# Mutating a nanobody against biotin carboxyl carrier protein

The target is the biotin carboxyl carrier protein of acetyl-CoA carboxylase from Clostridia.

Target sequence: MNIKDIKALASVLQQADLTALDYSEGDMHIRLERNAPKLAAAVPQTLGEPVSLPAPVEEKNDFNNLSEVKSPMVGVFYAAPAPDAQPYVKVGDTVEKGQVICLIEAMKLMNDITAPVSGRIVDICAQDGAVLEYGQTIMKIV

Starting nanobody, numbered sequentially along the chain: EVQLVESGGGLVQAGGSLRLSCVASGITSGMIRMAWYRQPPGNERDWVATIINKSTHYADSVKGRFTVSRDNAKNTLYLQMNSLEPEDTATYYCWDHFEDIWGQGTLVTVSS

Modelled complex:
Amino acid sequence: MNIKDIKALASVLQQADLTALDYSEGDMHIRLERNAPKLAAAVPQTLGEPVSLPAPVEEKNDFNNLSEVKSPMVGVFYAAPAPDAQPYVKVGDTVEKGQVICLIEAMKLMNDITAPVSGRIVDICAQDGAVLEYGQTIMKIV
Amino acid sequence: EVQLVESGGGLVQAGGSLRLSCVASGITSGMIRMAWYRQPPGNERDWVATIINKSTHYADSVKGRFTVSRDNAKNTLYLQMNSLEPEDTATYYCWDHFEDIWGQGTLVTVSS
Repeated sequence: MNIKDIKALASVLQQADLTALDYSEGDMHIRLERNAPKLAAAVPQTLGEPVSLPAPVEEKNDFNNLSEVKSPMVGVFYAAPAPDAQPYVKVGDTVEKGQVICLIEAMKLMNDITAPVSGRIVDICAQDGAVLEYGQTIMKIV
Repeated sequence: EVQLVESGGGLVQAGGSLRLSCVASGITSGMIRMAWYRQPPGNERDWVATIINKSTHYADSVKGRFTVSRDNAKNTLYLQMNSLEPEDTATYYCWDHFEDIWGQGTLVTVSS
């Protein structure tokens, strides 16, 4: 079974709003699952605990020291000091606490956002020109 | 109404220095985020230097040789270029972020 067939199965799963799909053919067994703890919403079954709250899985993870950099304001995200300039940081870069890592423009002001901890950037969750909300995660540092 | 006008370009020998000026008129933002770019003959425009608030940033190719500065009383952005090399030959443009405007450029030619 090739990747095209797997994509087709995944599409069926999504289109039919299924949470899991098991497929077996001969010795081949494929199980596809949508992460449906949005089942917070769903009533996959069982009554009794339909409101189990999904913990922010995002924090869940195999990381021992994940820190999230969150926007302290509503504003526009910029990763670099100017268009076509090299970004302040890239995924994989090591940063020190207090190092400027991006800019947020709010009300005609440019605000430097600094790293809250030293570590390595593992994710940049915003793109140039994106509007950020207060508390929105913009980067992840380990 | 809003305009950026570059000046100070010219012919200079390698190793020489030159200071470019960019006079801004009609800008209400206080020149908070402005930059210099350059376009070498026959090539694409490249970022050179930026001033944001009180911070300055430079492309690796000019770091240590060029200095960007701003005089808000004169509405002027400056680029001090030292230790010029023939590779610095280009038309230099200034840019303002908040107005999203460019100047018409000033030509710098560095001869050996």

Every structure and outcome here comes from a computer prediction of the interface, with nothing measured in the lab.

## The CDRs around the target's Pro81 and Met110

Round 1 tries Arg33Tyr/Thr50Asn/Phe98Tyr on the starting nanobody, our first reference. Arg33 (CDR1) hydrogen-bonds to the target's backbone at Ala80 and Pro81 and touches its Met110. Thr50 (CDR2) rests on target Pro81 and Ala82, and Phe98 (CDR3) on target Glu105, Lys108 and Met110. If you make these mutations, predicted binding drops sharply. No reliable pose emerges, so the cause is uncertain, though tyrosine is unlikely to reproduce arginine's backbone bonds.

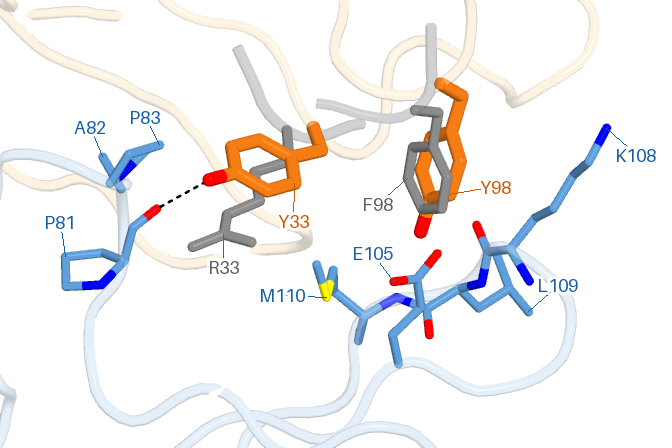
Arg33Tyr and Phe98Tyr near target Pro81, Glu105, Lys108 and Met110, with old side chains gray, new ones orange and target residues blue. Throughout, dashed lines are the polar contacts of just the one model drawn; the text follows the consensus of the predictions, so the two can differ.

Round 2, Arg33His/Ile52Phe/Phe98Pro, brings in CDR2's Ile52, which lies against the target's Pro81 and Met110. Predicted affinity falls far below the reference, and the binder has no settled placement. Histidine may lack arginine's reach, while proline removes an aromatic ring and constrains CDR3.

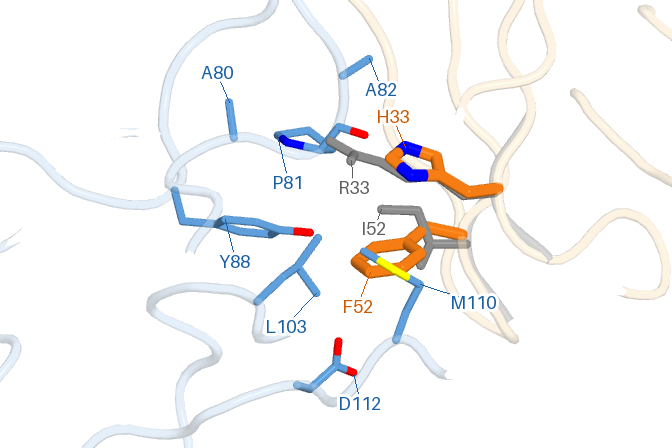
Arg33His and Ile52Phe laid onto the reference pose, near target Ala80, Pro81, Leu103 and Met110.

Round 3 pairs Ile32Val/Ile52Phe, changing two isoleucines that touch the target's Met110. In this variant, the modelled interaction is much weaker and the pose unreliable. Both mutations stay hydrophobic, so shape may be the issue: a phenyl ring could be too bulky at 52.

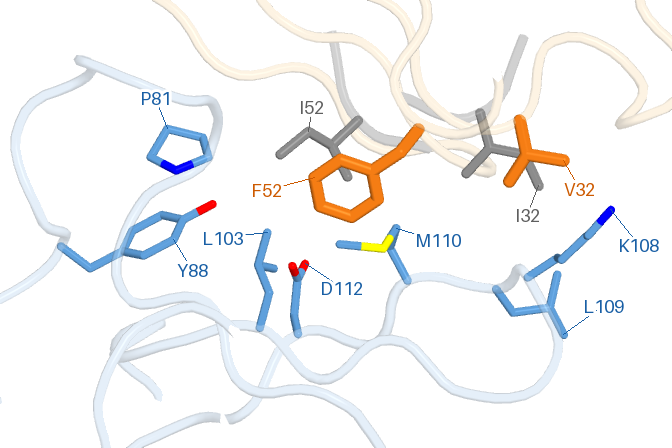
Ile52Phe and Ile32Val near target Pro81, Leu103 and Met110.

Round 4 is Ile52Val/Asn53Tyr/Trp95Tyr. Next to Ile52, Asn53 hydrogen-bonds to the backbone of target Met110, while CDR3's Trp95 lies on target Pro83. With these mutations present, predicted binding appears greatly diminished. There is no trustworthy structure to read, but losing the asparagine's amide or the tryptophan's broad ring could be costly.

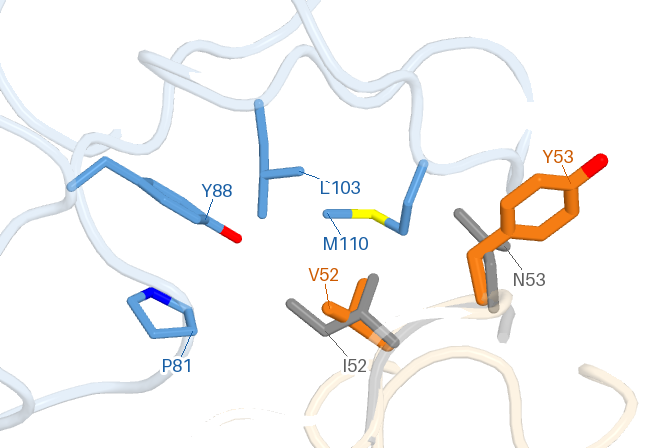
Ile52Val and Asn53Tyr laid onto the reference pose, near target Pro81, Tyr88, Leu103 and Met110.

Round 5, Ile32Met/Arg33Phe, changes neighboring CDR1 residues that both contact the target's Met110. If you make this pair, predicted binding goes down. Met32 finds no lasting contact, and Phe33 sits against target Pro81, Ala82 and Met110 without arginine's backbone hydrogen bonds. Hydrophobic contact seems a poor trade for those bonds, although Met32 may share the cost.

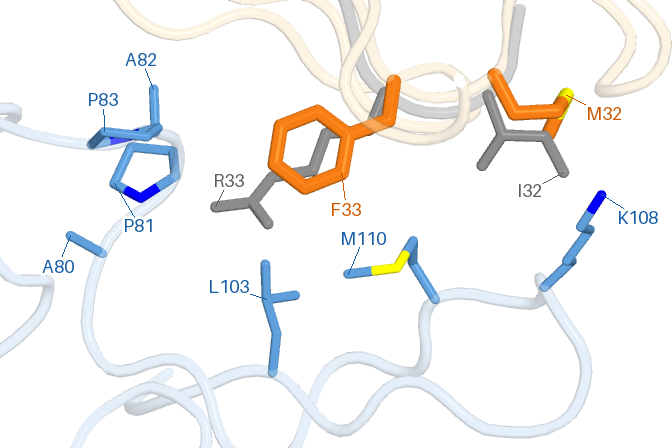
Arg33Phe and Ile32Met near target Ala80, Pro81, Ala82 and Met110.

Round 6 combines Ile32Leu/Thr50Asn/Phe98Gln, altering the contacts with the target's Met110, Pro81 and Ala82, along with Phe98's hold on Glu105 and Lys108. Computed affinity is far lower than the reference's, with no dependable pose. Polar amides may be poor substitutes for threonine's methyl group and phenylalanine's flat face.

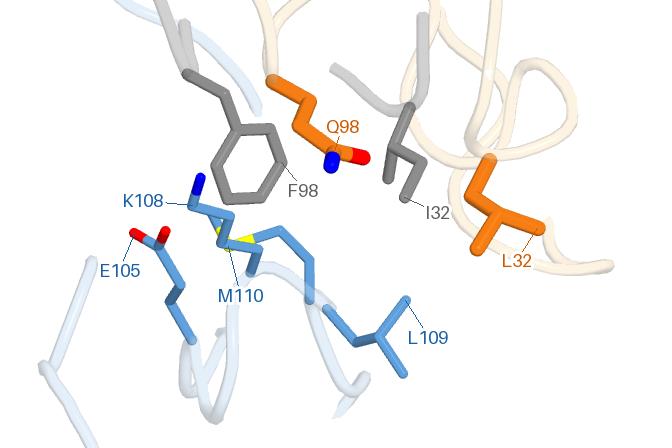
Phe98Gln and Ile32Leu near target Glu105, Lys108, Leu109 and Met110.

## The target's loop from Ala80 to Tyr88 and strand around Met110

Round 7, Arg33Leu/Thr50Ile/Trp95Ile, puts aliphatic side chains at three binder positions that contact the target's loop from Ala80 to Pro83. The variant's predicted grip is much weaker, and it does not dock convincingly. Even a proline-rich loop exposes polar backbone, which these side chains cannot hydrogen-bond to.

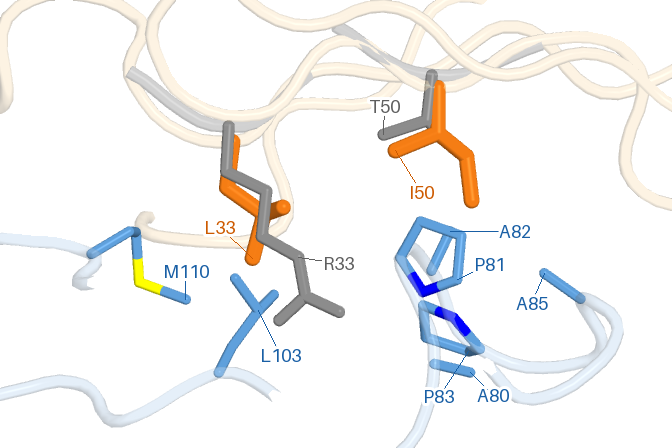
Arg33Leu and Thr50Ile laid onto the reference pose, near target Ala80, Pro81, Ala82 and Pro83.

Round 8 tests Ile32Val/Thr50Glu/Asn53Arg. Ile32 and Asn53 meet the target's Met110, and Thr50 its Pro81 and Ala82. In the presence of these mutations, modelled binding appears severely reduced. The pose is unresolved, but glutamate would plausibly bring an unpaired charge against nonpolar residues, and arginine may be too long for Asn53's backbone bond.

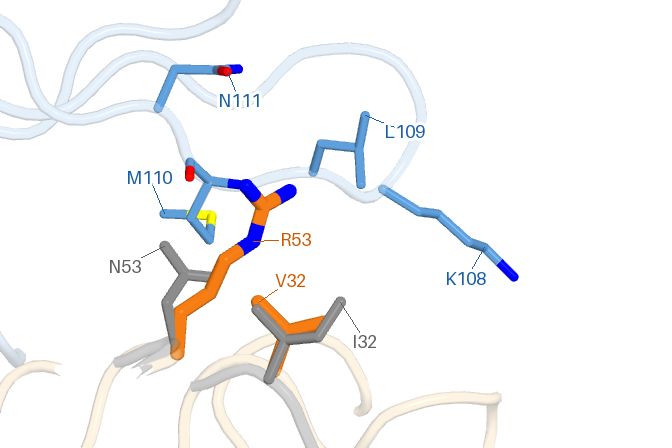
Asn53Arg and Ile32Val laid onto the reference pose, near target Leu109, Met110 and Asn111.

Round 9, Ile32Tyr/His57Val, revisits Ile32's contact with target Met110 and changes CDR2's His57, which leans on target Pro81 and Tyr88. Make both and predicted binding declines. Tyr32 hydrogen-bonds to the target's backbone at Lys108 and Leu109 and packs against these and Met110. However, Val57 reaches only Pro81, and the binder's Thr50 loses target Ala82. Those losses may outweigh the new bonds.

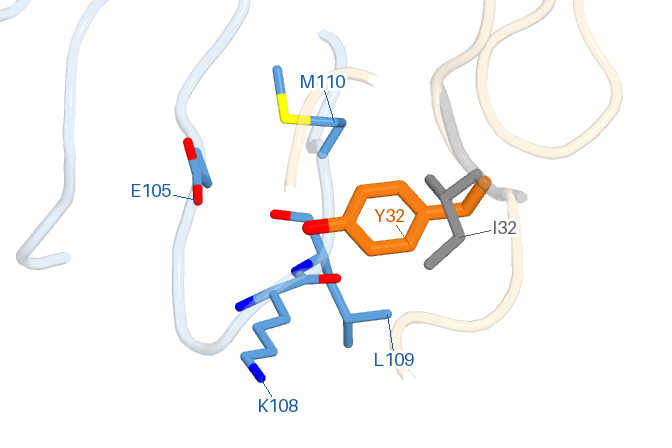
Ile32Tyr near target Glu105, Lys108, Leu109 and Met110.

Round 10 is Ser55Asn/Trp95Tyr. CDR2's Ser55 only grazes the target's Asp112, while Trp95 covers its Pro83. Predicted affinity decreases steeply, leaving no credible pose. Trp95Tyr is also in round 4, which suggests, without isolating it, that the smaller ring serves Pro83 poorly.

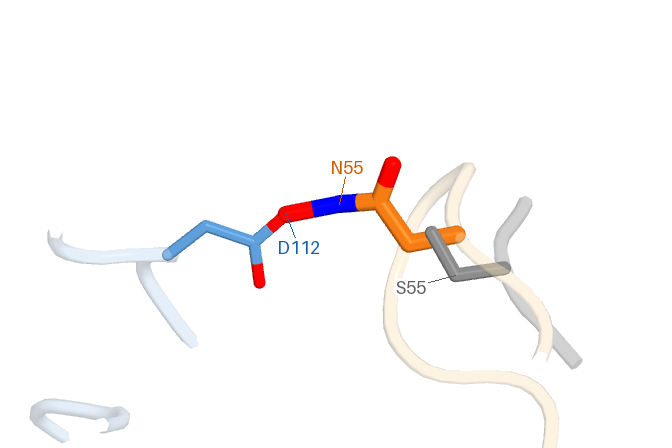
Ser55Asn beside target Asp112.

Round 11, Ile32Leu/Asn53Ile, changes one residue that touches the target's Met110 and another that bonds to its backbone. In this variant, the computed interaction is far weaker and the binder's placement uncertain. Isoleucine cannot make Asn53's side-chain hydrogen bond, a plausible cause, though Leu32 may contribute.

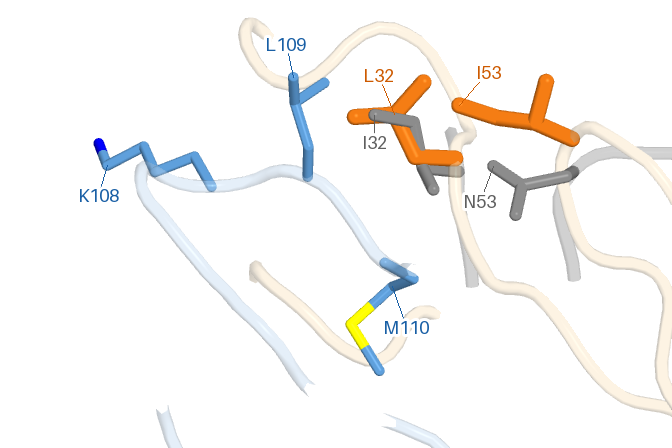
Ile32Leu and Asn53Ile near target Lys108, Leu109 and Met110.

## CDR2 and its neighbors, from the target's Tyr88 to Asp112

Round 12 tries Ile52Val/His57Tyr. Both original residues touch the target's Pro81, with Ile52 also on Met110 and His57 on Tyr88. With this pair, predicted binding appears greatly enhanced, and the variant becomes the reference. Val52 keeps Pro81 and trades Met110 for Leu103, Tyr57 retains histidine's partners, and the binder's Phe98 gains target Leu109. A smaller residue at 52 and a larger ring at 57 may seat CDR2 more snugly. Val52 is also in round 4, so it does not guarantee a gain.

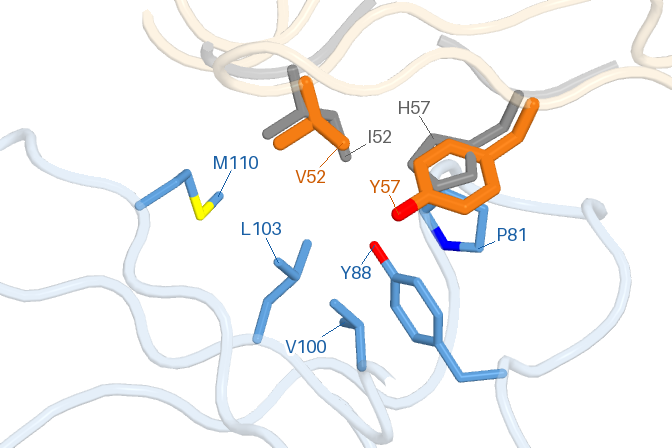
Ile52Val and His57Tyr near target Pro81, Tyr88, Leu103 and Met110.

Round 13 applies Arg33Lys/Ser55Arg/Tyr57Phe to the new reference, where Arg33 bonds to the target's loop backbone, Ser55 brushes its Asp112, and Tyr57 contacts its Pro81 and Tyr88. If you make these changes, predicted binding plunges. Arg55 forms a salt bridge with target Asp112 and touches Val100, and Phe57 keeps tyrosine's partners. The binder's Trp47 gains target Pro81 as Thr50 loses Ala82. Lys33 retains only Met110, with no backbone bonds, suggesting that positive charge alone cannot replace arginine's guanidinium group.

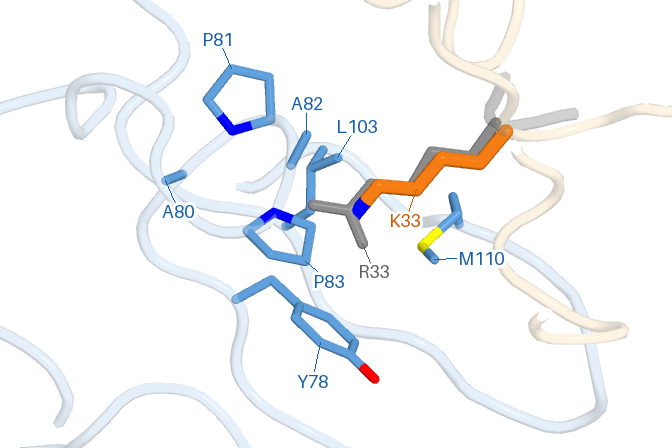
Arg33Lys near target Ala80, Pro81 and Met110.

Round 14 is Ser29His/Met31Leu/Ser55Asn. Ser29 and Met31 in CDR1 have no stable target contact, and Ser55 is at the fringe of target Asp112. Predicted affinity increases, and all three mutations carry forward into the reference. Asn55 now hydrogen-bonds to Asp112, while the binder's Arg33 gains target Leu103 and Ile32 loses Met110. Asparagine's extra reach is a likely benefit, which would point to Trp95Tyr as the problem in round 10. His29 and Leu31 still make no lasting contact, but could act indirectly.

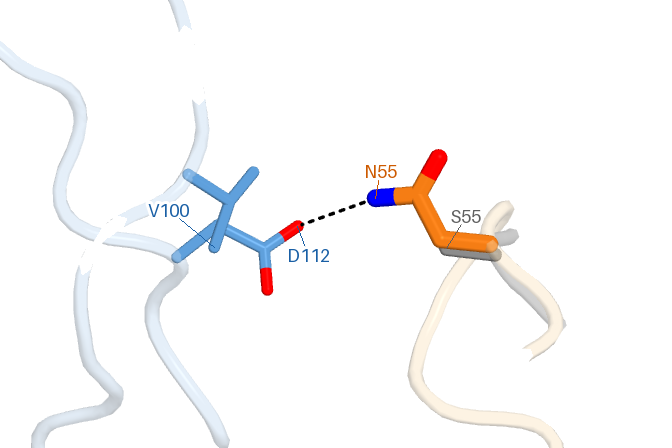
Ser55Asn near target Val100 and Asp112.

Round 15 tests Arg33Lys/Ala35Val/Tyr57Leu. Arg33 bonds to the target's backbone at Ala80 and Pro81 and touches Leu103 and Met110. CDR1's Ala35 skims target Ala82, and Tyr57 rests on Pro81 and Tyr88. The variant's modelled hold is much weaker than the reference's, with no clear pose. Lysine may again miss the backbone bonds, valine may crowd the loop, and leucine offers no aromatic face.

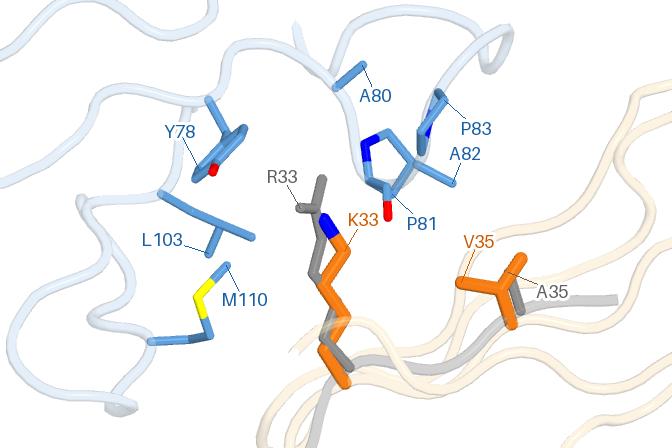
Arg33Lys and Ala35Val near target Ala80, Pro81, Ala82 and Met110.

Round 16 is Asn53Arg/Phe98Asn. By now Asn53 hydrogen-bonds to the target's Asp112 as well as its Met110 backbone, and Phe98 lies across target Glu105, Lys108, Leu109 and Met110. With both replaced, predicted binding appears drastically reduced, and no reliable pose forms. Any attraction between arginine and Asp112 presumably cannot offset losing a compact hydrogen-bonding group and an aromatic ring.

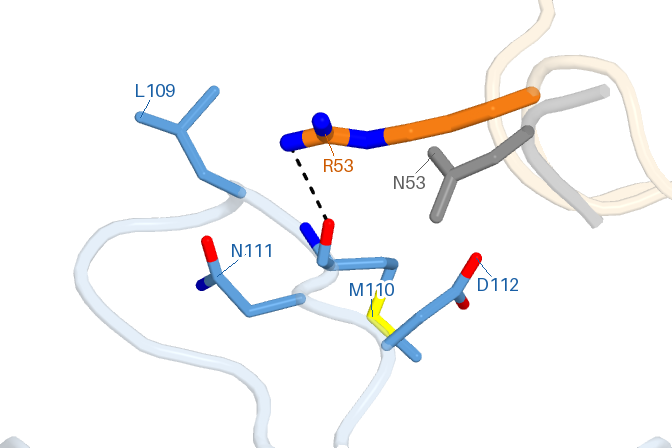
Asn53Arg near target Leu109, Met110, Asn111 and Asp112.

## The whole interface

The best design is the round 14 variant, carrying Ser29His/Met31Leu/Ile52Val/Ser55Asn/His57Tyr. It is predicted to bind far better than the starting nanobody, with a confidently modelled interface.

Final sequence: EVQLVESGGGLVQAGGSLRLSCVASGITHGLIRMAWYRQPPGNERDWVATIVNKNTYYADSVKGRFTVSRDNAKNTLYLQMNSLEPEDTATYYCWDHFEDIWGQGTLVTVSS

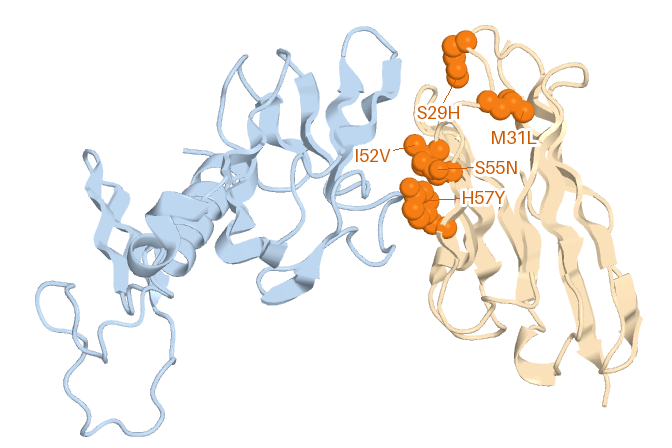
The final complex, with the target pale blue, the binder pale orange and side chains that differ from the start as orange spheres.

Because mutations always come in groups, the preferences at single positions are inferences. Along the target's loop, the predictions favor arginine at binder position 33 to bond with the backbone of Ala80 and Pro81, a small threonine at 50, and tryptophan at 95 over Pro83. The binder's Tyr37 bonds to the Pro83 backbone and its Trp47 touches target Asp84 and Ala85, though neither is ever varied.

Around the target's Pro81, Tyr88 and Leu103, the predictions favor compact valine at binder position 52 together with tyrosine at 57. On the neighboring strand, they favor asparagines at 53 and 55 to hydrogen-bond with target Asp112, with Asn53 also holding the Met110 backbone. In CDR3 they favor phenylalanine at 98 across target Glu105, Lys108, Leu109 and Met110, beside the unvaried His97, which bonds to Glu105 and touches Tyr78 and Met110.

The predictions argue against replacing the binder's Arg33, even with lysine, or exchanging Asn53 for a bulky or hydrophobic residue. They also disfavor variants with a large ring at 52, no ring at 57, or substitutions at 50, 95 or 98. Above all, they favor keeping the hydrogen bonds to the target's backbone while refining the fit of CDR2 around them.